Designing a minibinder against a Rhodanobacter DNA-binding protein

The target is a DNA-binding protein from Rhodanobacter.

Target sequence: MRDRRRPSRPEIHDVTKSELADRLKADTGMSRASAIAIIDTLAEIVATHVAKGGTVQIAGFGQFLSKDWPGRQAKSPRTGKPVWLPSTRIPVFKPSAGFKAAVRDARLRCDLEDLAEI

Starting binder: GVEGYRRAAEAMPPKARRIALRALDAFQNGRRDDLLDLRSVAYQELEGRPEREEAIEYIQSLIIEHDQ

The two are predicted to dock like this:
């Protein structure tokens, strides 16, 4: 009991989908099952739209998009010879200015849950 | 075989070099999903830097090598 009472920092852990659903339930009164279904549906809508080259913006939070990276010839670092790099699409999240500022300012002790209230 | 990849990563500016060396480590340990994640890291963290394309090309080369 004594030795376990000395964390030098706040206990911050990764939040799972299940825990996120619990927090949504606590704040809105919806069922856990409904919260999970909404989270899953939101993730799928975002991923599907971004995969088509679209953008999903959530004001005060950020935007989800992809960046097209065209096919190109490059030089192999292993062999020094030409290699063809096929085209690809790189998923990207761009946080809002407010989101970035709050994360940068550790002294305000804000966490992502507080930013999601904006 | 990975001496050429290491030499290319070591030649990059510091921020790109760190990302490239993380990618080389992921490649040597067969962690393809980490290579995909590192592309997004390079795109975002090297925004506005000329070495961004080089870092992404480097990671793409590792993905292709992994898939062969």
């Amino acid at each position: 009991m004594r030795d376990r009472r000395r964390p030098s920092r706040p206990e911050i852990h990764d939040v799972t989908k299940s825990e996120l659903a619990d927090r949504l339930k606590a704040d809105t009164g919806m069922s856990r099952a409904s919260a999970i279904a909404i989270i899953d549906t939101l993730a799928e809508i975002v991923a599907t739209h971004v995969a088509k080259g679209g953008t999903v913006q959530i004001a005060g939070f950020g935007q989800f998009l992809s960046k097209d990276w065209p096919g190109r010839q490059a030089k192999s670092p292993r062999t020094g010879k030409p290699v063809w790099l096929p085209s690809t699409r790189i998923p990207v999240f761009k946080p809002s200015a407010g989101f970035k500022a709050a994360v940068r300012d550790a002294r305000l002790r804000c966490d992502l849950e507080d930013l999601a209230e904006i | 075989g990975v001496e050429g990849y290491r030499r290319a990563a070591e030649a990059m500016p510091p921020k790109a070099r760190r990302i490239a060396l993380r990618a080389l480590d992921a490649f040597q340990n067969g962690r393809r999903d980490d290579l995909l994640d590192l592309r997004s890291v390079a795109y975002q963290e090297l925004e506005g830097r000329p070495e961004r394309e080089e870092a992404i090309e480097y990671i793409q080369s590792l993905i292709i090598e992994h898939d062969q």

All structures and binding effects described here are computed predictions, not measurements.

Step 1 applies G4K+Y43F to the starting design, our first incumbent. The binder's Gly4, in helix 1, only grazes target Pro77 and Arg78, while its Tyr43, in helix 3, rests against target Lys67, Trp69 and Val92. The variant is predicted to bind much more weakly and is dropped. It yields no reliable pose, so the cost could lie in the lost hydroxyl, the added positive charge near Arg78, or both.

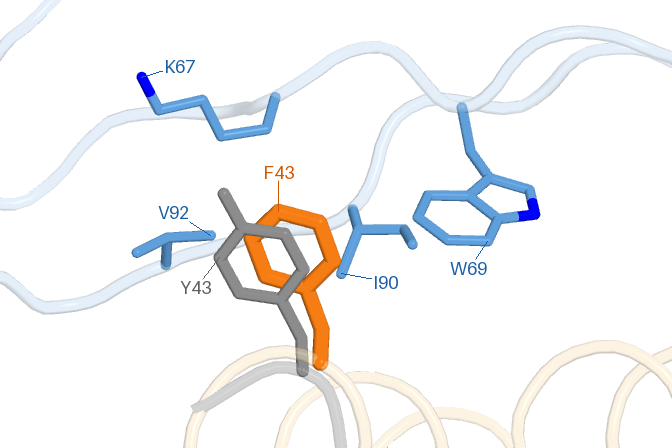
Y43F beside target Lys67, Trp69, Ile90 and Val92, with the old side chain gray, the new one orange and the target's residues blue. Each close-up shows one of several predicted models, with close polar atoms joined by dashes; the text counts only contacts that most of the models share.

Step 2 is E57Y+Q60S, in helix 4. Binder Glu57 forms a salt bridge with target Arg72 and touches Leu85; binder Gln60 brushes target Leu85, Pro86 and Thr88. This pair is predicted to bind more weakly. Its placement is uncertain, but tyrosine cannot supply the negative charge that pairs with Arg72.

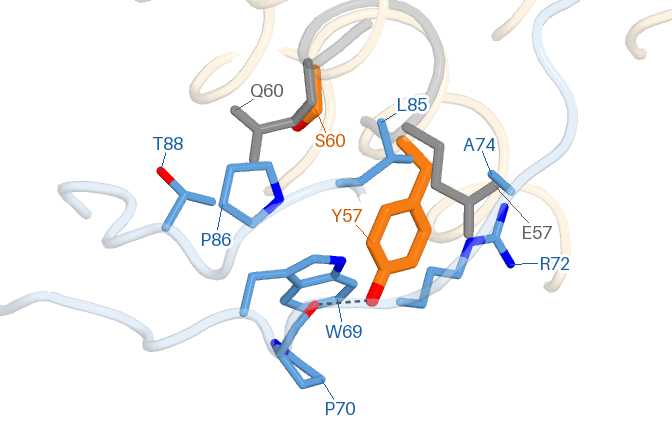
E57Y+Q60S near target Arg72, Leu85, Pro86 and Thr88.

Step 3, E57Q+Q60N, changes the same salt-bridging glutamate and lightly engaged glutamine. The prediction is much weaker binding, with no dependable pose. Glutamine keeps the shape of glutamate without its charge, which suggests that charge matters, although the shorter side chain at binder position 60 may contribute.

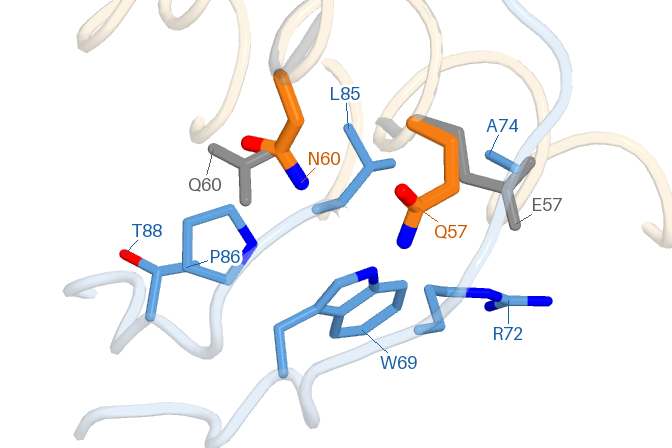
E57Q+Q60N laid onto the incumbent's pose, near target Arg72, Leu85 and Thr88.

Step 4 replaces those two neighbors of target Leu85 through E57L+Q60G. The design is predicted to bind much more weakly, and its contacts are unresolved. Leucine cannot form the salt bridge, and glycine tends to loosen a helix, so either could be responsible.

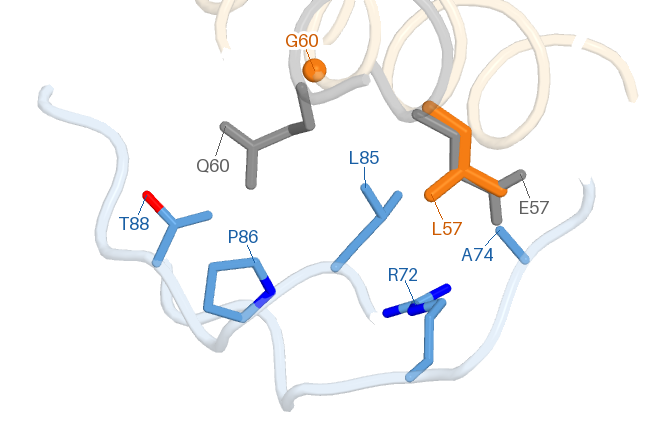
E57L+Q60G with target Arg72, Leu85, Pro86 and Thr88.

Step 5 tests Q60F alone, where binder Gln60 skims target Leu85, Pro86 and Thr88. Predicted binding is weaker. There is no trustworthy structure to show why, though a rigid ring may fit poorly here. Position 60 can evidently matter by itself, so the preceding losses cannot be assigned wholly to position 57.

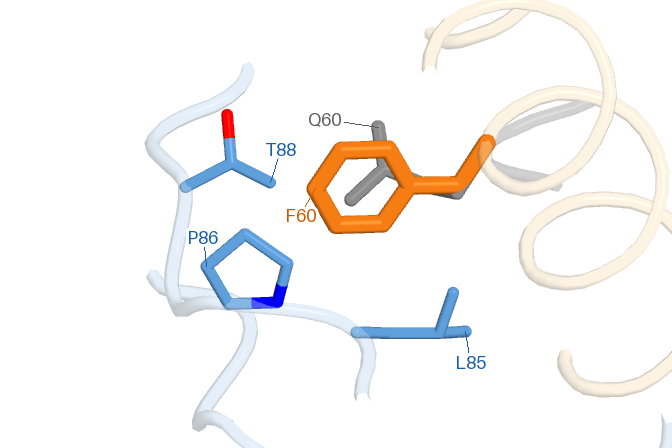
Q60F beside target Leu85, Pro86 and Thr88.

Step 6 is S40A, in helix 3, where binder Ser40 hydrogen-bonds to the backbone of target Pro91. This variant is predicted to bind much more weakly and cannot be placed with confidence. Alanine differs from serine only in lacking the hydroxyl, which points to that hydrogen bond as an anchor on the target's strand.

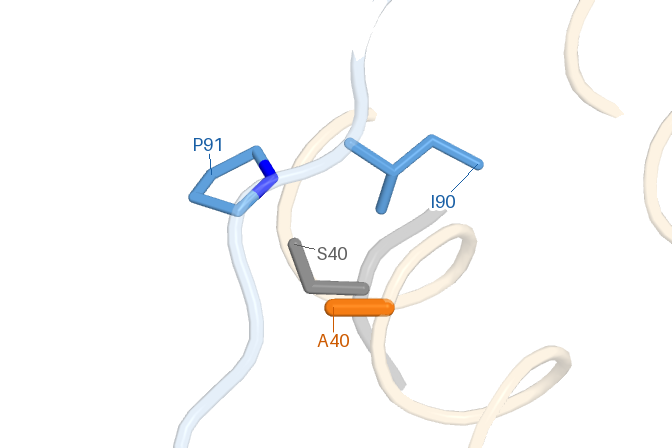
S40A next to target Ile90 and Pro91.

Step 7 combines R39K+E53S. Binder Arg39, in helix 3, hydrogen-bonds to target Thr88 and touches Ile90. Binder Glu53, in helix 4, lies against target Trp69 and forms a salt bridge with Arg72. Much weaker binding is predicted, so the starting design remains the incumbent. Both replacements have less reach, but without a reliable pose the cause stays open.

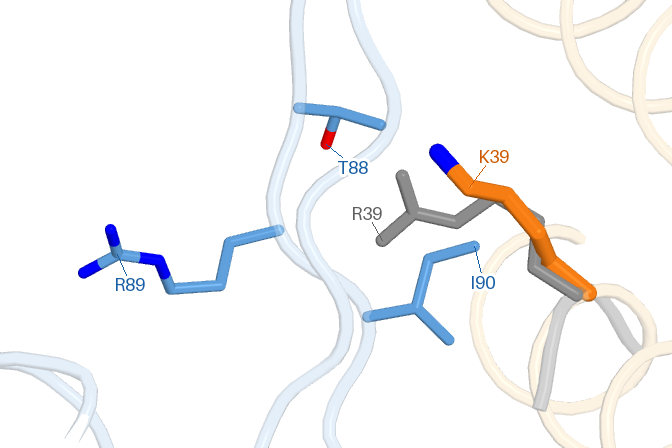
R39K laid onto the incumbent's pose, with target Thr88, Arg89 and Ile90.

Step 8, E53V, changes only the glutamate that meets target Trp69 and Arg72. The design is predicted to bind much more tightly and becomes the incumbent. Val53 gives up the salt bridge but nestles against both residues. Elsewhere, binder Gln60 gains hydrogen bonds to target Trp69 and the Pro86 backbone, while binder Arg39 loses its bond to Thr88. A compact nonpolar group probably suits the tryptophan ring and the arginine's hydrocarbon stem better than a carboxylate does.

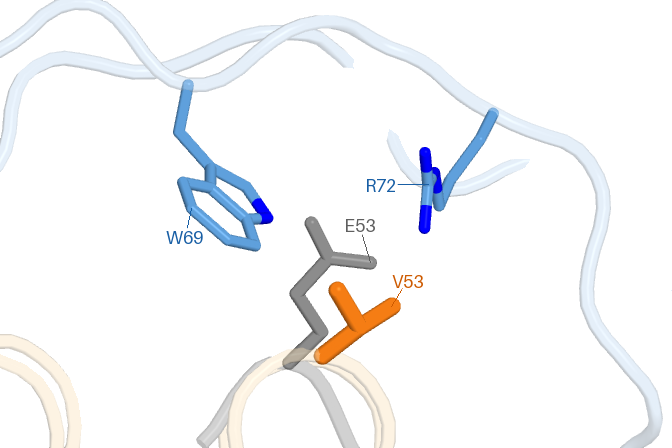
E53V beside target Trp69 and Arg72.

Step 9 adds Y5R+E57Q. Binder Tyr5, in helix 1, leans on Pro77 and Arg78 in a target loop, and binder Glu57 still pairs with target Arg72. The result is predicted to bind much more weakly than the new incumbent. No clear pose emerges, but both substitutions make the binder more positive near target arginines, a plausible penalty.

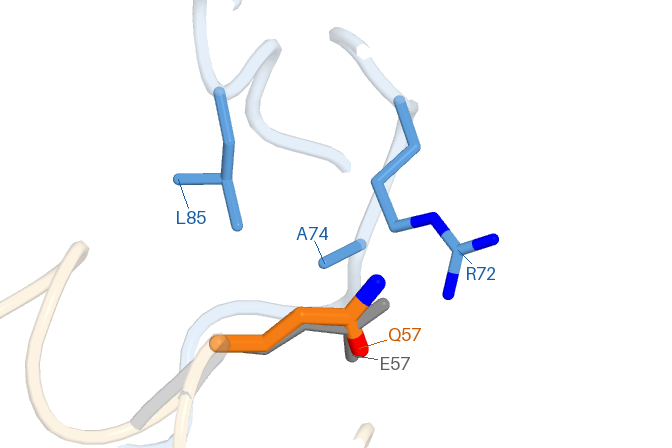
E57Q laid onto the incumbent's pose, near target Arg72, Ala74 and Leu85.

Step 10 is V53D+Y58R, in helix 4. Binder Val53 contacts target Trp69 and Arg72, while binder Tyr58 just reaches target Pro77. Binding is expected to be much weaker, and the geometry is uncertain. Aspartate may undo the nonpolar fit of valine, though the new arginine could also hurt.

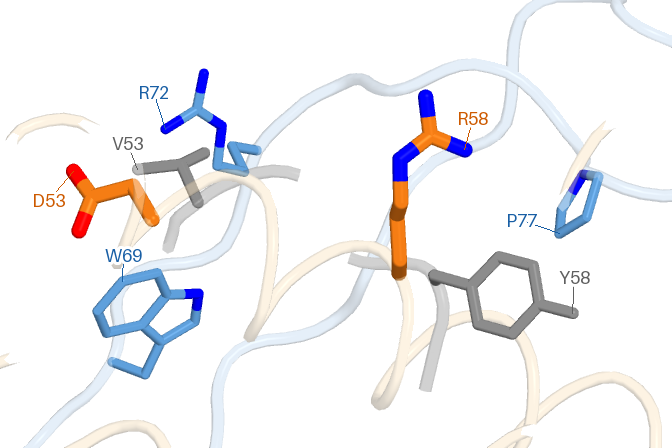
V53D+Y58R with target Trp69, Arg72 and Pro77.

Step 11 makes R39Q+E57R. In the incumbent, Arg39 touches target Ile90, and Glu57 meets target Arg72 and Leu85. The variant is predicted to bind much more weakly, with no credible pose. Turning a salt bridge into two facing positive charges is a likely cause, but R39Q is not tested separately.

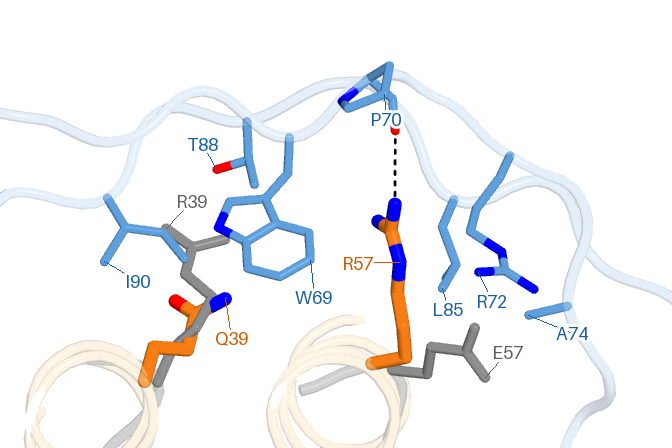
R39Q+E57R near target Arg72, Leu85, Thr88 and Ile90.

Step 12 is G4P+E57D, changing the glycine that grazes target Pro77 and Arg78 and the glutamate paired with target Arg72. This design is predicted to bind more tightly, and both substitutions join Val53 in the incumbent. Pro4 now presses against Arg78, while Asp57 keeps the salt bridge and the contact with target Leu85. Binder Arg39 regains its bond to target Thr88, but binder Gln60 loses its hydrogen bonds and binder Glu65 its packing against Arg78. Proline may add nonpolar surface near the start of a helix, where it is usually tolerated, while aspartate preserves the charge. Their contributions cannot be separated.

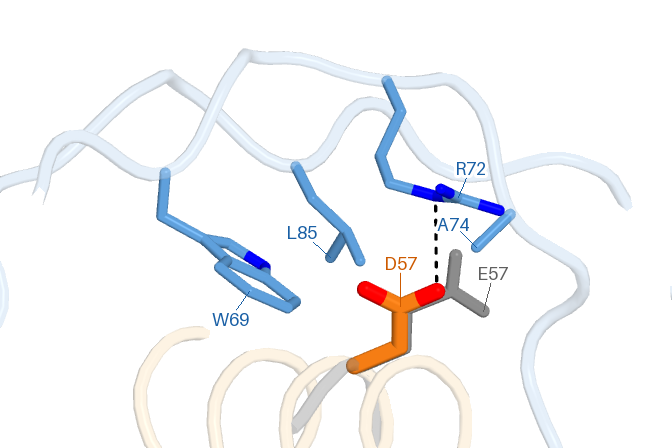
E57D with target Trp69, Arg72, Ala74 and Leu85.

Step 13 tries Q44F+V53L. Binder Gln44, in helix 3, touches target Val92 and hydrogen-bonds to the Phe93 backbone; binder Val53 sits against target Trp69 and Arg72. Predicted binding is much weaker. Leu53 keeps both partners, whereas Phe44 makes only glancing contact with Phe93. The lost backbone bond is the more visible explanation, though leucine's extra bulk may also count.

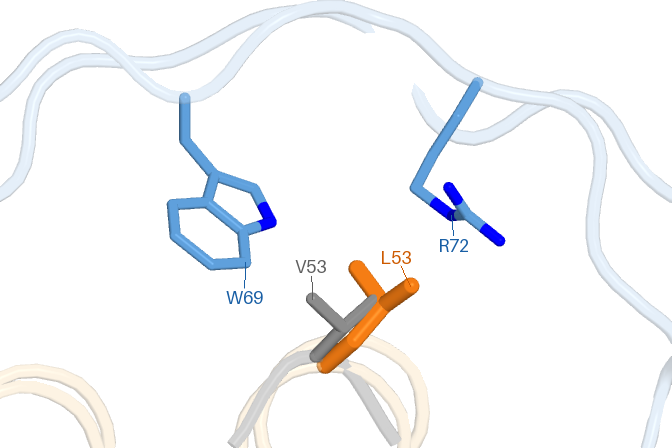
V53L beside target Trp69 and Arg72.

Step 14 is I56L, in helix 4, where binder Ile56 lies against target Trp69 and Ile90. The variant is predicted to bind about as tightly as the incumbent, which stays. Leucine touches the same residues, suggesting that this hydrophobic patch accepts either shape.

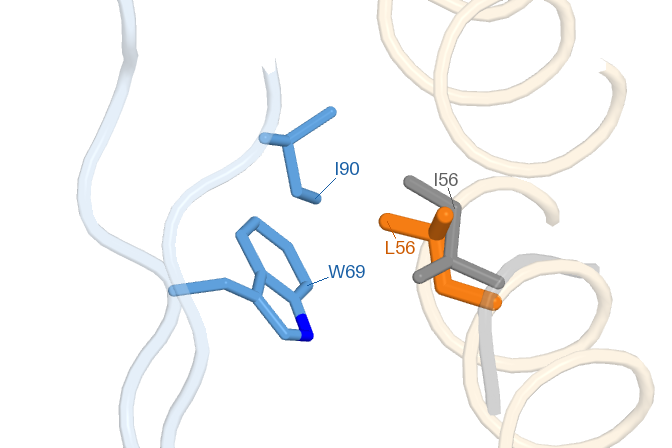
I56L with target Trp69 and Ile90.

Step 15 brings A8Y+D57Y. Binder Ala8, in helix 1, contacts target Pro77, and binder Asp57 holds the salt bridge to target Arg72. The pair is predicted to bind much more weakly, and its contacts cannot be assigned. Crowding at the loop and loss of the negative charge are both reasonable explanations.

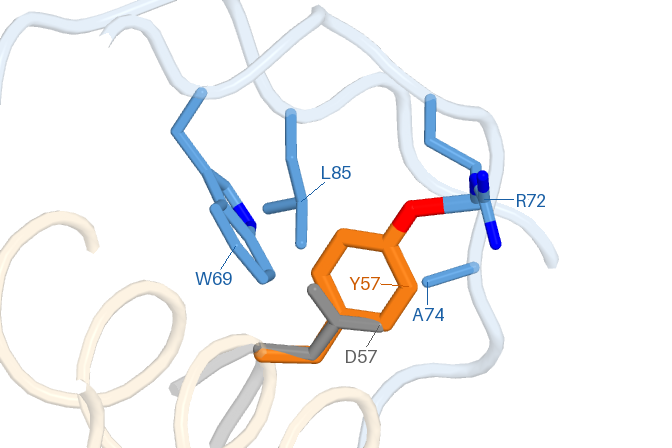
D57Y near target Trp69, Arg72, Ala74 and Leu85.

Step 16 is P4E+R39K. Binder Pro4 rests on target Arg78, while binder Arg39 bonds to target Thr88 and touches Ile90. Weaker binding is predicted. Glu4 still meets Arg78, without forming a salt bridge, and Lys39 keeps the hydrogen bond but leaves Ile90. Binder Gln60 gains contact with Thr88. Losing the Ile90 contact or the rigidity of proline may explain the decline.

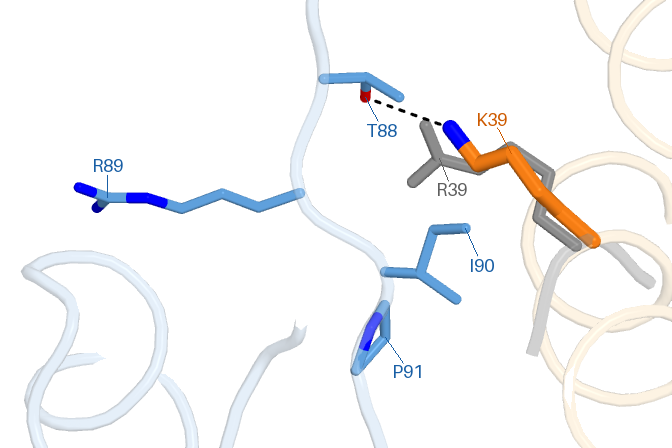
R39K beside target Thr88, Arg89, Ile90 and Pro91.

Step 17 combines I56L+S61L, in helix 4. Binder Ile56 contacts target Trp69 and Ile90, and binder Ser61 scarcely reaches target Pro77 and Leu85. The design is predicted to bind more tightly and takes over as the incumbent. Leu56 keeps the same partners, while Leu61 settles against target Val83 and Leu85. Binder Pro4 and Arg52 gain contacts with target Pro77 and Trp69, respectively, as binder Arg39 leaves Ile90 and binder Ile64 leaves Leu85. Since I56L alone makes little difference, the gain probably comes from Leu61 covering a hydrophobic patch, perhaps helped by the pairing.

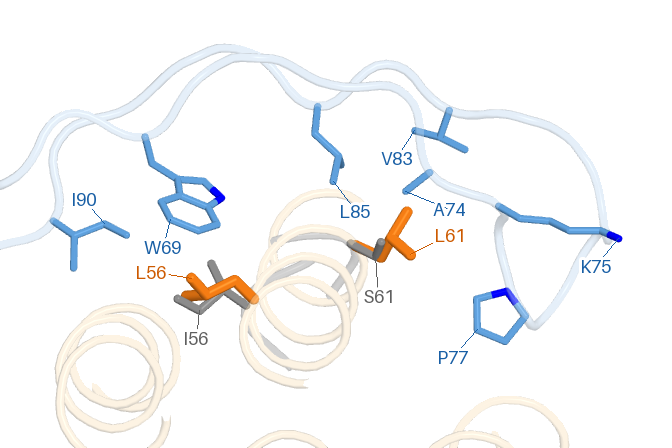
I56L+S61L with target Trp69, Val83, Leu85 and Ile90.

The best design overall carries G4P+E53V+I56L+E57D+S61L. It is predicted to bind much more tightly than the starting design, and its interface is modelled with confidence.

Final binder: GVEPYRRAAEAMPPKARRIALRALDAFQNGRRDDLLDLRSVAYQELEGRPERVEALDYIQLLIIEHDQ

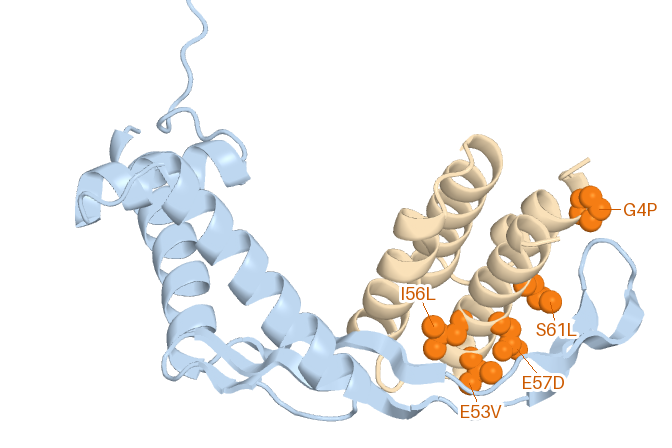
The whole final complex, with the target pale blue, the binder pale orange and the side chains that differ from the start as orange spheres.

Against this target, the predictions favor nonpolar side chains along helix 4: valine at binder position 53 against target Trp69 and Arg72, leucine or isoleucine at 56 against Trp69 and Ile90, and leucine at 61 against Val83 and Leu85. They also favor an acidic residue at 57 to pair with target Arg72. Every variant lacking it is predicted to bind more weakly, although each carries a second substitution.

In helix 3, the favored residues are hydrogen-bonders: binder Ser40 and Gln44 to the target's backbone, with the cleanest evidence for Ser40, and binder Arg39 to target Thr88. Binder Tyr43 covers the neighboring strand surface. At the target loop, the best model places binder Pro4, Tyr5 and the small Ala8 around Pro77, with binder Glu65 paired to Arg78.

The predictions argue against removing the backbone hydrogen bonds or putting phenylalanine at position 60, and, more tentatively, against adding positive charge near the target's arginines. They do not reward every salt bridge: at position 53, a compact hydrophobic contact is favored over one.